The target is shikimate kinase from Pseudomonadota.

Target sequence: MLIYFIGPGGAGKTTTAKILSAQFGFDYYDLDEYFMQREGDIAQYIIQNGYKKYAVRNIQLFMQLQRKYDLNKIMIIVCSSGFMTYPDDTDQDYIKIKDEIENHIFTFLMLPSLVLEKCVQEIVVRQMSRAYLNPVLTKEELKIRQRFKLYSSLRCQVILTNQIPDQVAANVKKILDRLNKG

Starting nanobody, numbered sequentially along the chain: QVQLVESGGSLVQPGGSLRLSCAASGRTFRIRNMGWFRQAPGKEREFVAAISVIIGVANYADSAKGRFTLSRDNTKNTVYLQMNSLKPDDTAVYYCAASVSVLFDPDEGDDSYWGQGTQVTVSS

Predicted structure:
């Protein structure tokens, strides 16, 4: 059983994967950790190489993680926050991978709320605390809204993360059990 | 097009109970989430509860947790909001909402549909 966690950063995707691993013996891989082990710090990589080269490399590393999947295992891949939001022409394999993830029955979009404005506010507030000396928020807010609109269009299962981590993990397990029996 | 018809709004005493219902019609196969928002006089419309149509997981605002229960009748495209231990602060117009995408947009974006509202009044 191969499982994907997608959605915004800081939502508890990795925390949920760790709890499921500890409780049920699932394997998990965090794509950002996998990238940093091989290529170093992501922010520095993007500064040096640009976002497109980062995205291409991240897609390649995602495919390497997929090849680790064994049919006798339960494995979670925690995707990077932007992984479902790259331009369609980023890489020759990207459209196929994105489509596979979106239509996979064990893909979970992890979101802090079902209300768009609350999702945007959570990210904008986080960035405001860092950008106090640079108050140009309109452009960044628009980018955040566009990303959440892309998430909102995906046809995969949704898990809300506005609960304690153990309850979030329990909700994932309940849905896995329901889908695996159907 | 999706149409939403609410019912069940009433005058009730504090501590009382009330059940709201919302039936969806039209292109209901497009609906991803259904739920309830409310608006008290002079306040902005606020989230109360929503349920995923596919997986049946309900989510609640803090003001509703422990007192309100959202459920769905899978065969009728209908959601119910059971409201218990009602307080005067729960007095509002309650709006049914449906989203054809994951997220609700309170500014009436292209992907959200709204009912006409039903009045709930909690007063002695």
């Amino acid at each position: 059983m191969l499982i994907y966690f997608i959605g915004p950063g800081g939502a508890g995707k990795t925390t949920t994967a760790k709890i499921l691993s500890a409780q049920f013996g699932f394997d998990y891989y965090d794509l950002d950790e996998y990238f940093m082990q091989r290529e170093g710090d992501i922010a520095q990589y993007i500064i040096q190489n640009g976002y497109k080269k980062y995205a291409v490399r991240n897609i390649q590393l995602f495919m390497q993680l997929q090849r680790k999947y064994d049919l006798n295992k339960i494995m979670i891949i925690v995707c990077s926050s932007g992984f479902m939001t790259y331009p369609d022409d980023t890489d020759q394999d990207y459209i196929k991978i994105k489509d596979e993830i979106e239509n996979h029955i064990f893909t979970f979009l992890m979101l802090p709320s079902l209300v768009l404005e609350k999702c945007v506010q959570e990210i904008v507030v986080r960035q405001m605390s860092r950008a106090y000396l640079n108050p140009v928020l309109t452009k960044e807010e628009l980018k955040i809204r566009q990303r959440f609109k892309l998430y909102s269009s995906l046809r995969c299962q949704v898990i809300l993360t506005n609960q304690i981590p153990d309850q979030v993990a329990a909700n994932v397990k309940k849905i896995l059990d329901r889908l695996n029996k159907g | 097009q999706v149409q939403l018809v609410e019912s069940g709004g009433s005058l009730v005493q504090p501590g009382g109970s009330l059940r709201l219902s919302c039936a969806a019609s039209g292109r209901t196969f497009r609906i991803r989430n259904m739920g309830w928002f409310r608006q008290a006089p002079g306040k902005e419309r606020e989230f109360v509860a929503a349920i995923s149509v596919i997986i049946g997981v309900a989510n609640y605002a803090d003001s509703a947790k422990g007192r309100f229960t959202l459920s769905r009748d899978n065969t009728k495209n209908t959601v119910y909001l059971q409201m218990n231990s009602l307080k005067p602060d729960d007095t509002a117009v309650y709006y049914c909402a449906a989203s054809v995408s994951v997220l609700f947009d309170p500014d009436e974006g292209d992907d959200s549909y709204w009912g006409q509202g039903t009045q709930v009044t909690v007063s002695s």

All structures and outcomes here are computed rather than measured, with each effect judged at the predicted binding interface.

## Mutant 1: Ser101, Leu103 and Pro106

What happens when the binder's CDR3 loop takes three swaps: serine 101 to methionine, leucine 103 to aspartate and proline 106 to methionine?

Prediction: The mutant comes out far behind, so the starting nanobody remains the working design. Leu103 originally rests against the target's Leu114, Leu116, Phe148 and Ser152, while Ser101 hydrogen-bonds to that same Ser152 and Pro106 makes no consistent contact. The mutant cannot be placed reliably on the target. A charged aspartate plausibly suits this oily patch poorly, though any of the swaps could contribute.

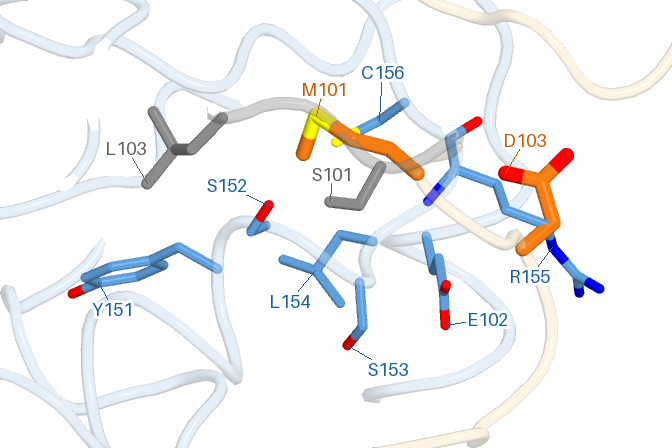
Leucine 103 to aspartate and serine 101 to methionine, overlaid on the earlier pose near target Tyr151, Ser152 and Ser153, with old side chains gray, new ones orange and target residues blue. Here and below, any dashes link polar atoms that lie close in one sampled model; some don't hold up in repeat predictions, and the text doesn't count them.

## Mutant 2: Ile55

How does the binder fare with isoleucine 55 to asparagine, in CDR2?

Prediction: The swap is strongly beneficial, and this becomes the working design. Like isoleucine, Asn55 lies against target Gln157 and hydrogen-bonds through its backbone to target Arg178. It also reaches target Ile175 and bonds to the backbone of target Val158. An amide can pair with a strand's exposed backbone as a hydrocarbon cannot, which probably explains the gain. Elsewhere, some contacts fade while binder Ala50 and Ile54 gain new ones.

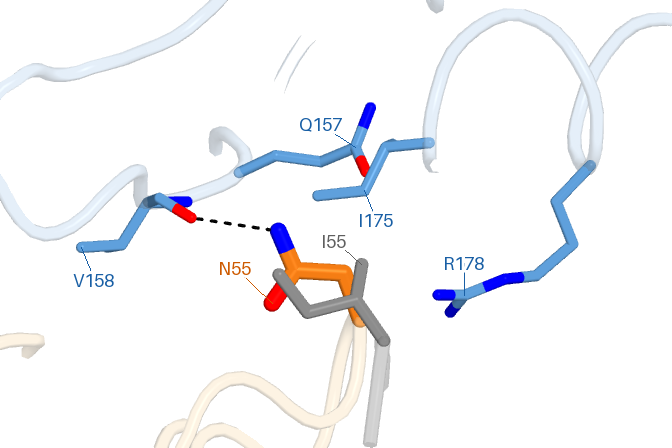
Isoleucine 55 to asparagine, with target Gln157, Val158, Ile175 and Arg178.

## Mutant 3: Ser101

What does serine 101 to leucine do in the binder's CDR3?

Prediction: It comes out behind the working design and is dropped. Both side chains sit against target Ser152, so the contacts do not explain the loss. A small polar residue may simply suit this spot better.

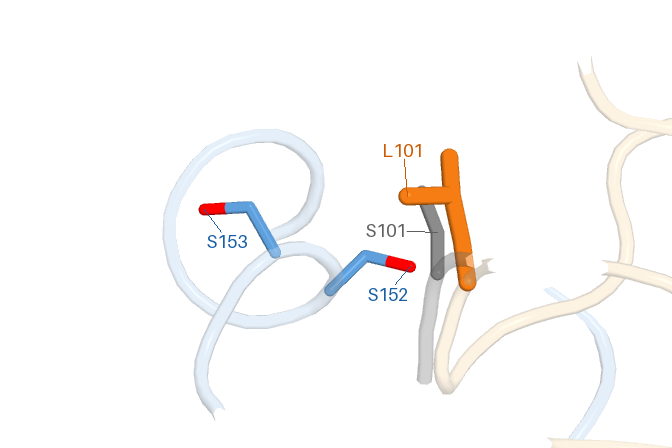
Serine 101 to leucine, beside target Ser152 and Ser153.

## Mutant 4: Asn59, Leu103 and Glu108

What if asparagine 59 to arginine in CDR2 joins leucine 103 to methionine and glutamate 108 to serine in CDR3?

Prediction: The combination is strongly deleterious and is not kept. Arg59 gives up asparagine's hydrogen bonds to the target's Ser113 and Leu114, bonding instead to the backbone of its Val158. Met103 occupies leucine's patch but misses target Cys119, and binder position 108 has little contact either way. Binder Asn55 also loses its bond to target Val158. Rearranged CDR2 bonding may be costly, but no swap is isolated.

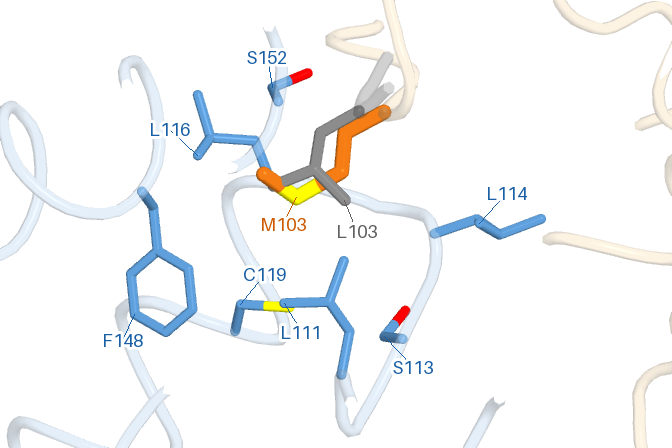
Leucine 103 to methionine, among target Leu111, Leu114, Leu116, Cys119 and Phe148.

## Mutant 5: Ser52

Where does serine 52 to leucine, in CDR2, leave the binder?

Prediction: It comes out ahead, and Leu52 enters the working design. Serine only grazes target Leu114, whereas leucine settles against the target's Leu114 and Val158. Binder Val102 also regains contact with that valine. The larger nonpolar side chain likely fills a gap between hydrophobic surfaces, shielding them from water.

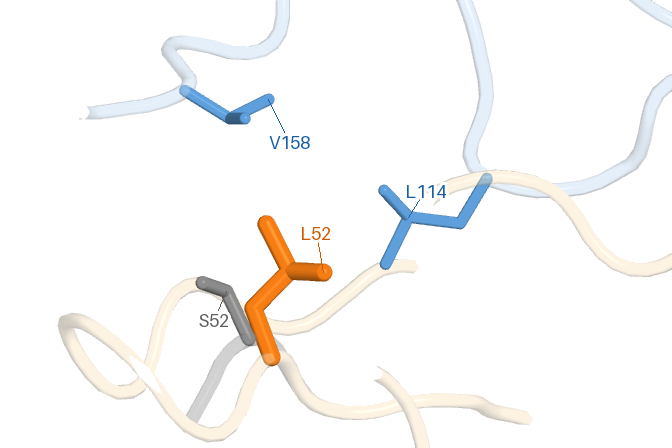
Serine 52 to leucine, with target Leu114 and Val158.

## Mutant 6: Asn33

What follows from asparagine 33 to valine in the binder's CDR1?

Prediction: This swap is deleterious, so Asn33 stays. Either residue only brushes target Leu114, and the contacts offer no clear reason for the difference.

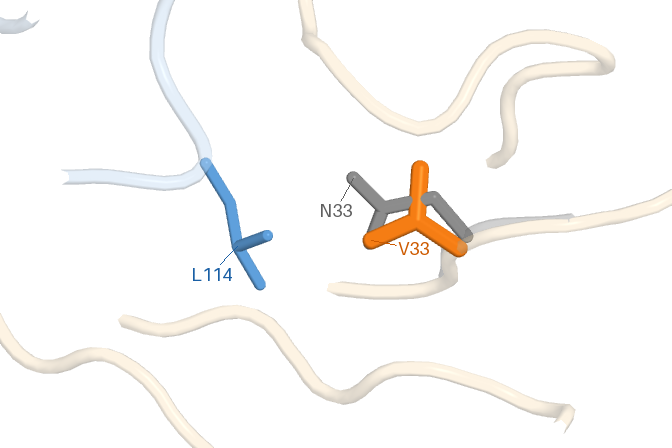
Asparagine 33 to valine, near target Leu114.

## Mutant 7: Ala58, Val100 and Ser112

How does the binder respond to alanine 58 to threonine in CDR2, with valine 100 to threonine and serine 112 to glutamine in CDR3?

Prediction: The mutant comes out ahead, and all three swaps are carried forward. Position 58 remains at the fringe of target Leu160, and the other two have no lasting target contact before or after. The contacts leave the gain unexplained, and it can be credited only to the set.

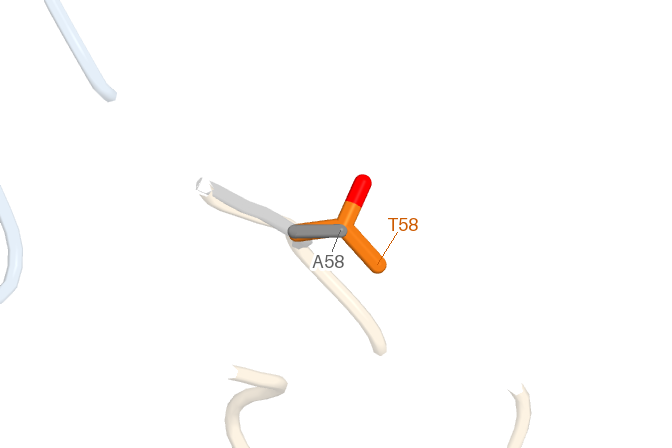
Alanine 58 to threonine, with no target residue close enough to draw.

## Mutant 8: Leu52, Ser101 and Phe104

What comes of leucine 52 to proline in CDR2, together with serine 101 to arginine and phenylalanine 104 to leucine in CDR3?

Prediction: This set falls far behind, leaving the working design unchanged. Pro52 still meets target Leu114 but loses target Val158, and binder Asn55 loses its hydrogen bond to that residue too. Arg101 stays against target Ser152, and Leu104 keeps the backbone bonds to target Leu114 and Leu116. Proline's rigid ring may distort CDR2, although the other swaps could share the blame.

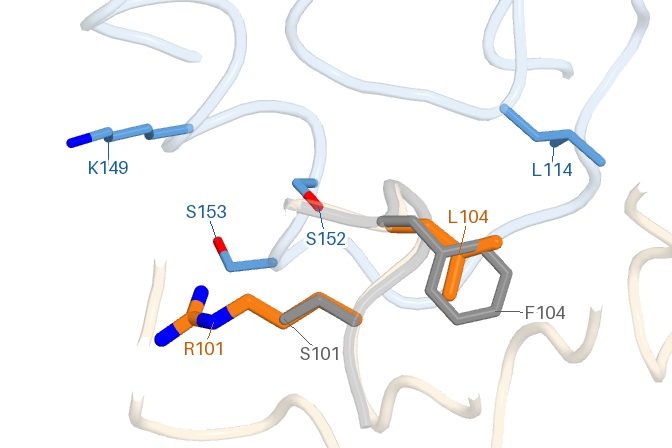
Phenylalanine 104 to leucine and serine 101 to arginine, with target Leu114, Lys149, Ser152 and Ser153.

## Mutant 9: Leu52, Val57 and Val102

What is the net effect of leucine 52 to methionine and valine 57 to alanine in CDR2, plus valine 102 to asparagine in CDR3?

Prediction: Together they are neutral, and none is adopted. Met52 extends to target Leu160 as the shorter Ala57 largely withdraws from it. Asn102 keeps valine's contact with target Ser152 and Val158 and adds hydrogen bonds to the backbone of target Tyr151 and Leu154. Meanwhile, binder Arg32 and Asn55 lose their respective bonds to target Ser153 and Gln157. Gains and losses may cancel.

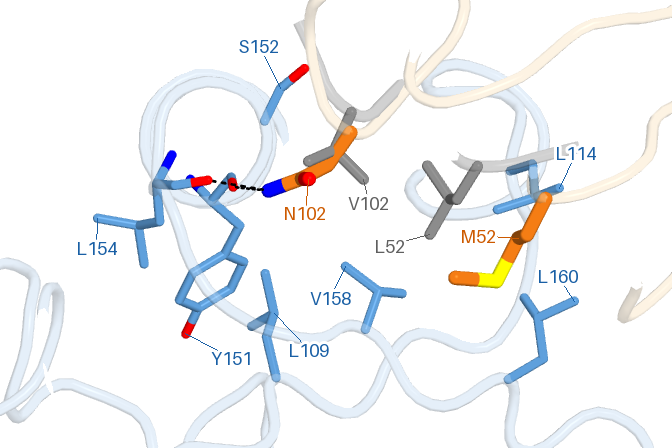
Valine 102 to asparagine and leucine 52 to methionine, with target Leu114, Tyr151, Ser152, Leu154, Val158 and Leu160.

## Mutant 10: Asn33

How does asparagine 33 to valine fare in CDR1 of the present working design?

Prediction: It again comes out behind and is discarded. Contact with target Leu114 is marginal for both residues. The repeated result suggests that asparagine matters indirectly, perhaps by supporting the binder's loops.

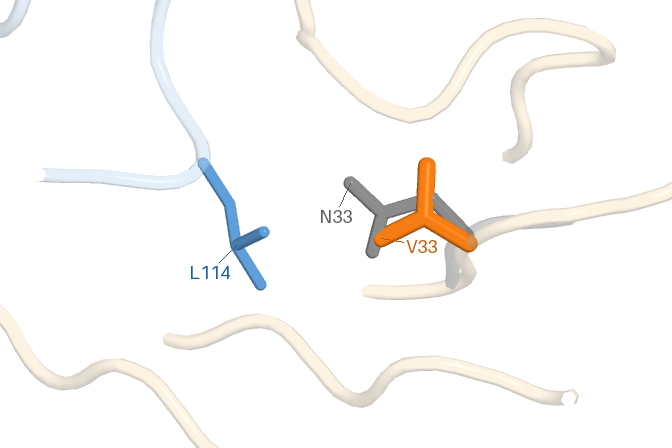
Asparagine 33 to valine, alongside target Leu114.

## Mutant 11: Ser101, Leu103 and Asp105

What if CDR3 takes serine 101 to leucine, leucine 103 to phenylalanine and aspartate 105 to glutamate?

Prediction: The trio is strongly deleterious, and the working design stands. Each side chain keeps its target neighbours, but the backbones of binder residues 102 and 103 lose hydrogen bonding to the side chain of target Ser152, and Val102 parts from target Val158. The bulky ring may push the loop out of place. However, Leu101 is already deleterious alone in mutant 3, so phenylalanine cannot be singled out.

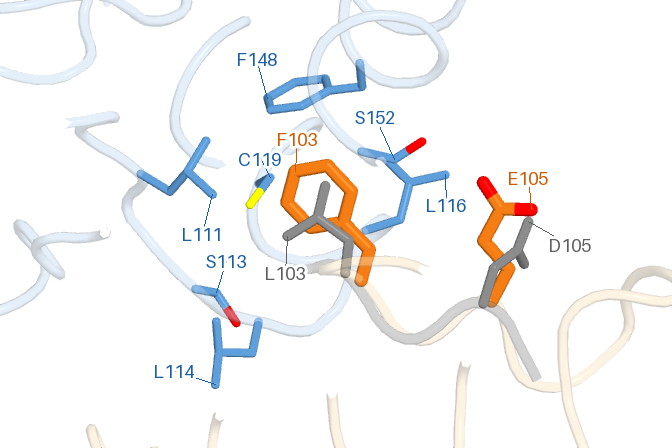
Leucine 103 to phenylalanine and aspartate 105 to glutamate, with target Leu114, Leu116, Phe148 and Ser152.

## Mutant 12: Val102

What does valine 102 to isoleucine do in the binder's CDR3?

Prediction: It comes out about level, and Val102 is retained. Isoleucine preserves the backbone bonding to target Ser152 and the contact with target Val158, while binder Leu103 slips away from target Leu111. The site seems to accept an extra carbon without rewarding it.

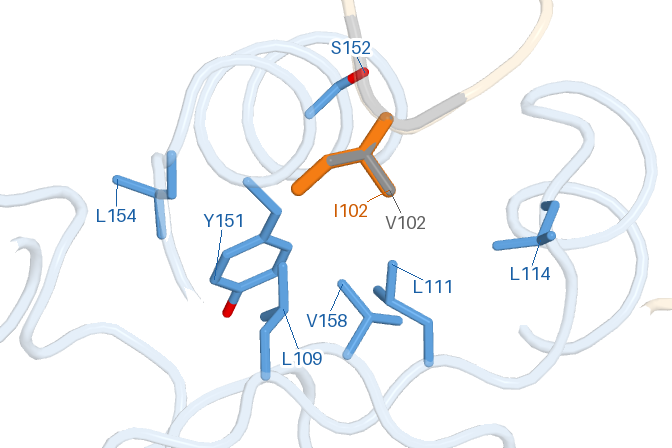
Valine 102 to isoleucine, among target Leu111, Leu114, Ser152 and Val158.

## Mutant 13: Val57

How does valine 57 to serine, in CDR2, affect the binder?

Prediction: The swap is neutral and is not carried forward. Valine leans on target Leu160, while serine only skims that residue and target Leu114. Binder Asn55 also loses its backbone bond to target Arg178. Neither weakened interaction appears essential.

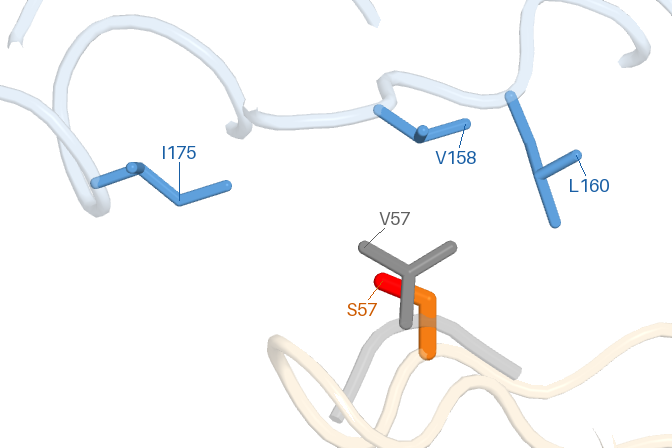
Valine 57 to serine, with target Val158, Leu160 and Ile175.

## Mutant 14: Ala50

What happens with alanine 50 to glycine in the binder's CDR2?

Prediction: The two designs come out roughly even, so Ala50 stays. Removing the methyl group leaves only a faint touch on target Leu114, and binder Arg32 loses its bond to target Ser153. These interactions seem to contribute little.

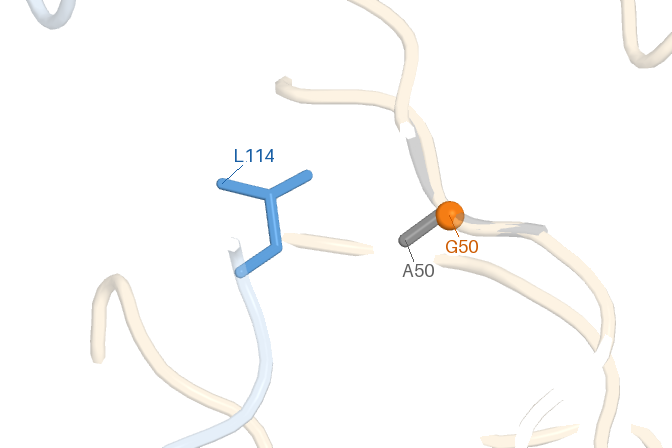
Alanine 50 to glycine, next to target Leu114.

## Mutant 15: Asn55, Val57 and Thr58

What results when CDR2 combines asparagine 55 to leucine, valine 57 to isoleucine and threonine 58 to alanine?

Prediction: The mutant lands far behind and is set aside. Leu55 touches target Gln157 and Val158 but forms none of asparagine's hydrogen bonds, and it loses target Ile175 and Arg178. Binder positions 57 and 58 meet target Leu160 much as before. Losing the amide is the likeliest cause, given mutant 2, though it is not isolated here.

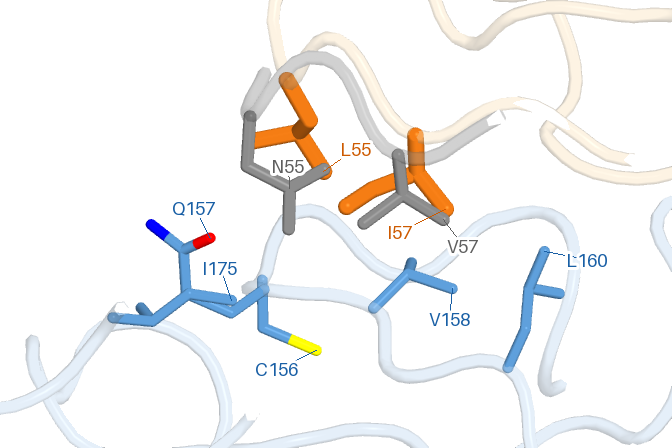
Asparagine 55 to leucine and valine 57 to isoleucine, with target Gln157, Val158, Leu160 and Ile175.

## Mutant 16: Arg32

Where does arginine 32 to phenylalanine, in CDR1, take the binder?

Prediction: The swap is strongly deleterious, and Arg32 remains. Arginine hydrogen-bonds to the backbone of target Ser152, Ser153 and Leu154 and lies against target Arg155. Phenylalanine finds no stable contact, and binder Asn55 loses much of its hold as well. Arginine's ability to donate hydrogen bonds to backbone carbonyls apparently outweighs any repulsion from the nearby positive charge.

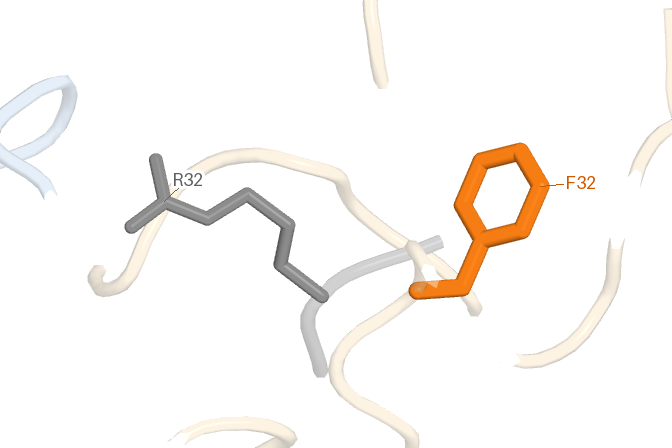
Arginine 32 to phenylalanine, with the old binder overlaid on the new pose and no target residue close enough to draw.

## Mutant 17: Asp107

What is the effect of aspartate 107 to glycine in the binder's CDR3?

Prediction: It is neutral, and the working design keeps Asp107. Neither residue consistently reaches the target, which may be why removing the charge matters so little.

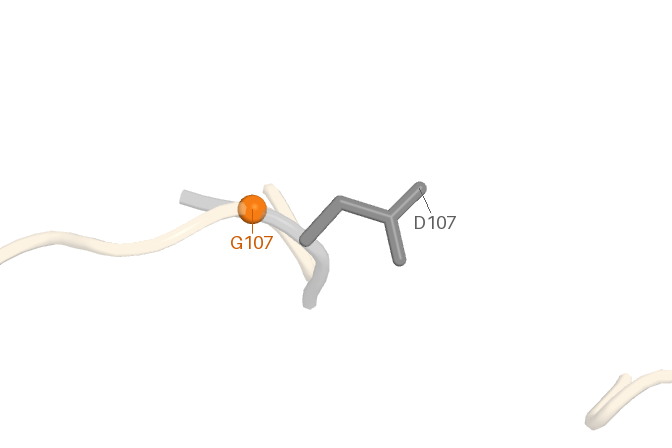
Aspartate 107 to glycine, with no target residue near enough to show.

## Mutant 18: Phe104

How does the binder fare with phenylalanine 104 to arginine, in CDR3?

Prediction: It comes out far behind, and the swap is rejected. Phe104 pairs its backbone with that of target Leu114 and Leu116, whereas the arginine mutant has no dependable modelled placement. Backbone bonds alone do not explain this sensitivity. Perhaps a nonpolar side chain holds the loop in shape, since leucine preserves those bonds in mutant 8.

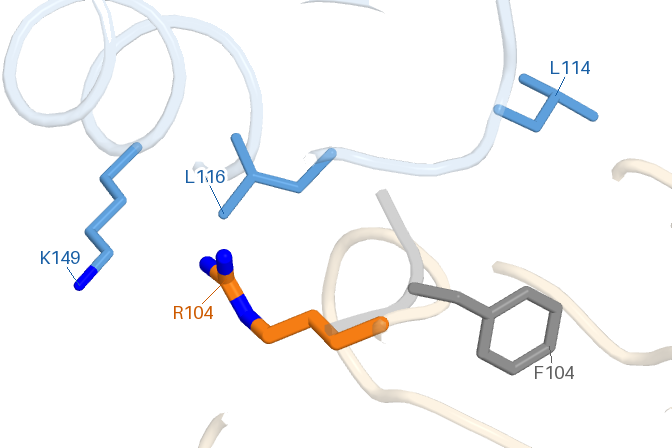
Phenylalanine 104 to arginine, overlaid on the earlier pose near target Leu114, Leu116 and Lys149.

## What the predictions favor

The best design overall is mutant 7, which comes out far ahead of the start in the prediction and has a confidently modelled interface. It carries serine 52 to leucine, isoleucine 55 to asparagine, alanine 58 to threonine, valine 100 to threonine and serine 112 to glutamine.

Final sequence: QVQLVESGGSLVQPGGSLRLSCAASGRTFRIRNMGWFRQAPGKEREFVAAILVINGVTNYADSAKGRFTLSRDNTKNTVYLQMNSLKPDDTAVYYCAASTSVLFDPDEGDDQYWGQGTQVTVSS

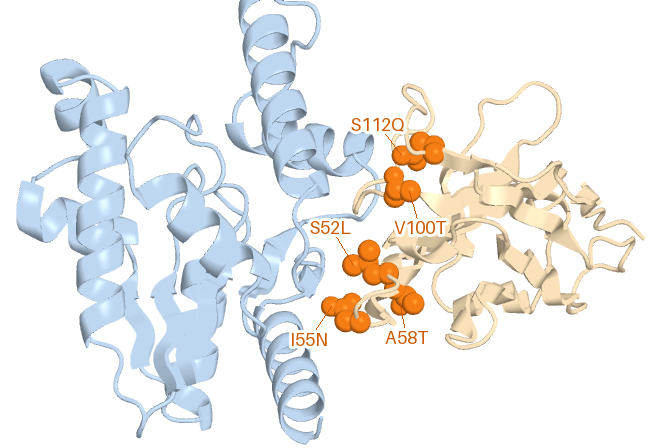
The whole final complex, with the target pale blue, the binder pale orange and side chains that differ from the start as orange spheres.

Where the target exposes backbone, the predictions favor side chains that can hydrogen-bond to it. The clearest cases are binder Arg32, facing the target's Ser152 to Leu154, and binder Asn55, facing its strand at Gln157 and Val158. Binder Asn59 plays a similar part at target Ser113 and Leu114, though it is never tested alone.

Around target Leu114, they favor nonpolar side chains that fit. Binder Leu52 bridges target Leu114 and Val158, and binder Leu103 fills the patch that includes target Leu116 and Phe148. Valine or isoleucine at binder position 102 and phenylalanine at 104 suit a CDR3 whose backbone pairs with the target's. Binder positions 50, 57 and 107 tolerate the smaller residues tried.

In the binder, the predictions argue against phenylalanine at 32, valine at 33, a hydrocarbon side chain at 55, leucine at 101 and arginine at 104. Proline at 52 and replacements for Leu103 also warrant caution, although that evidence comes only from combined swaps.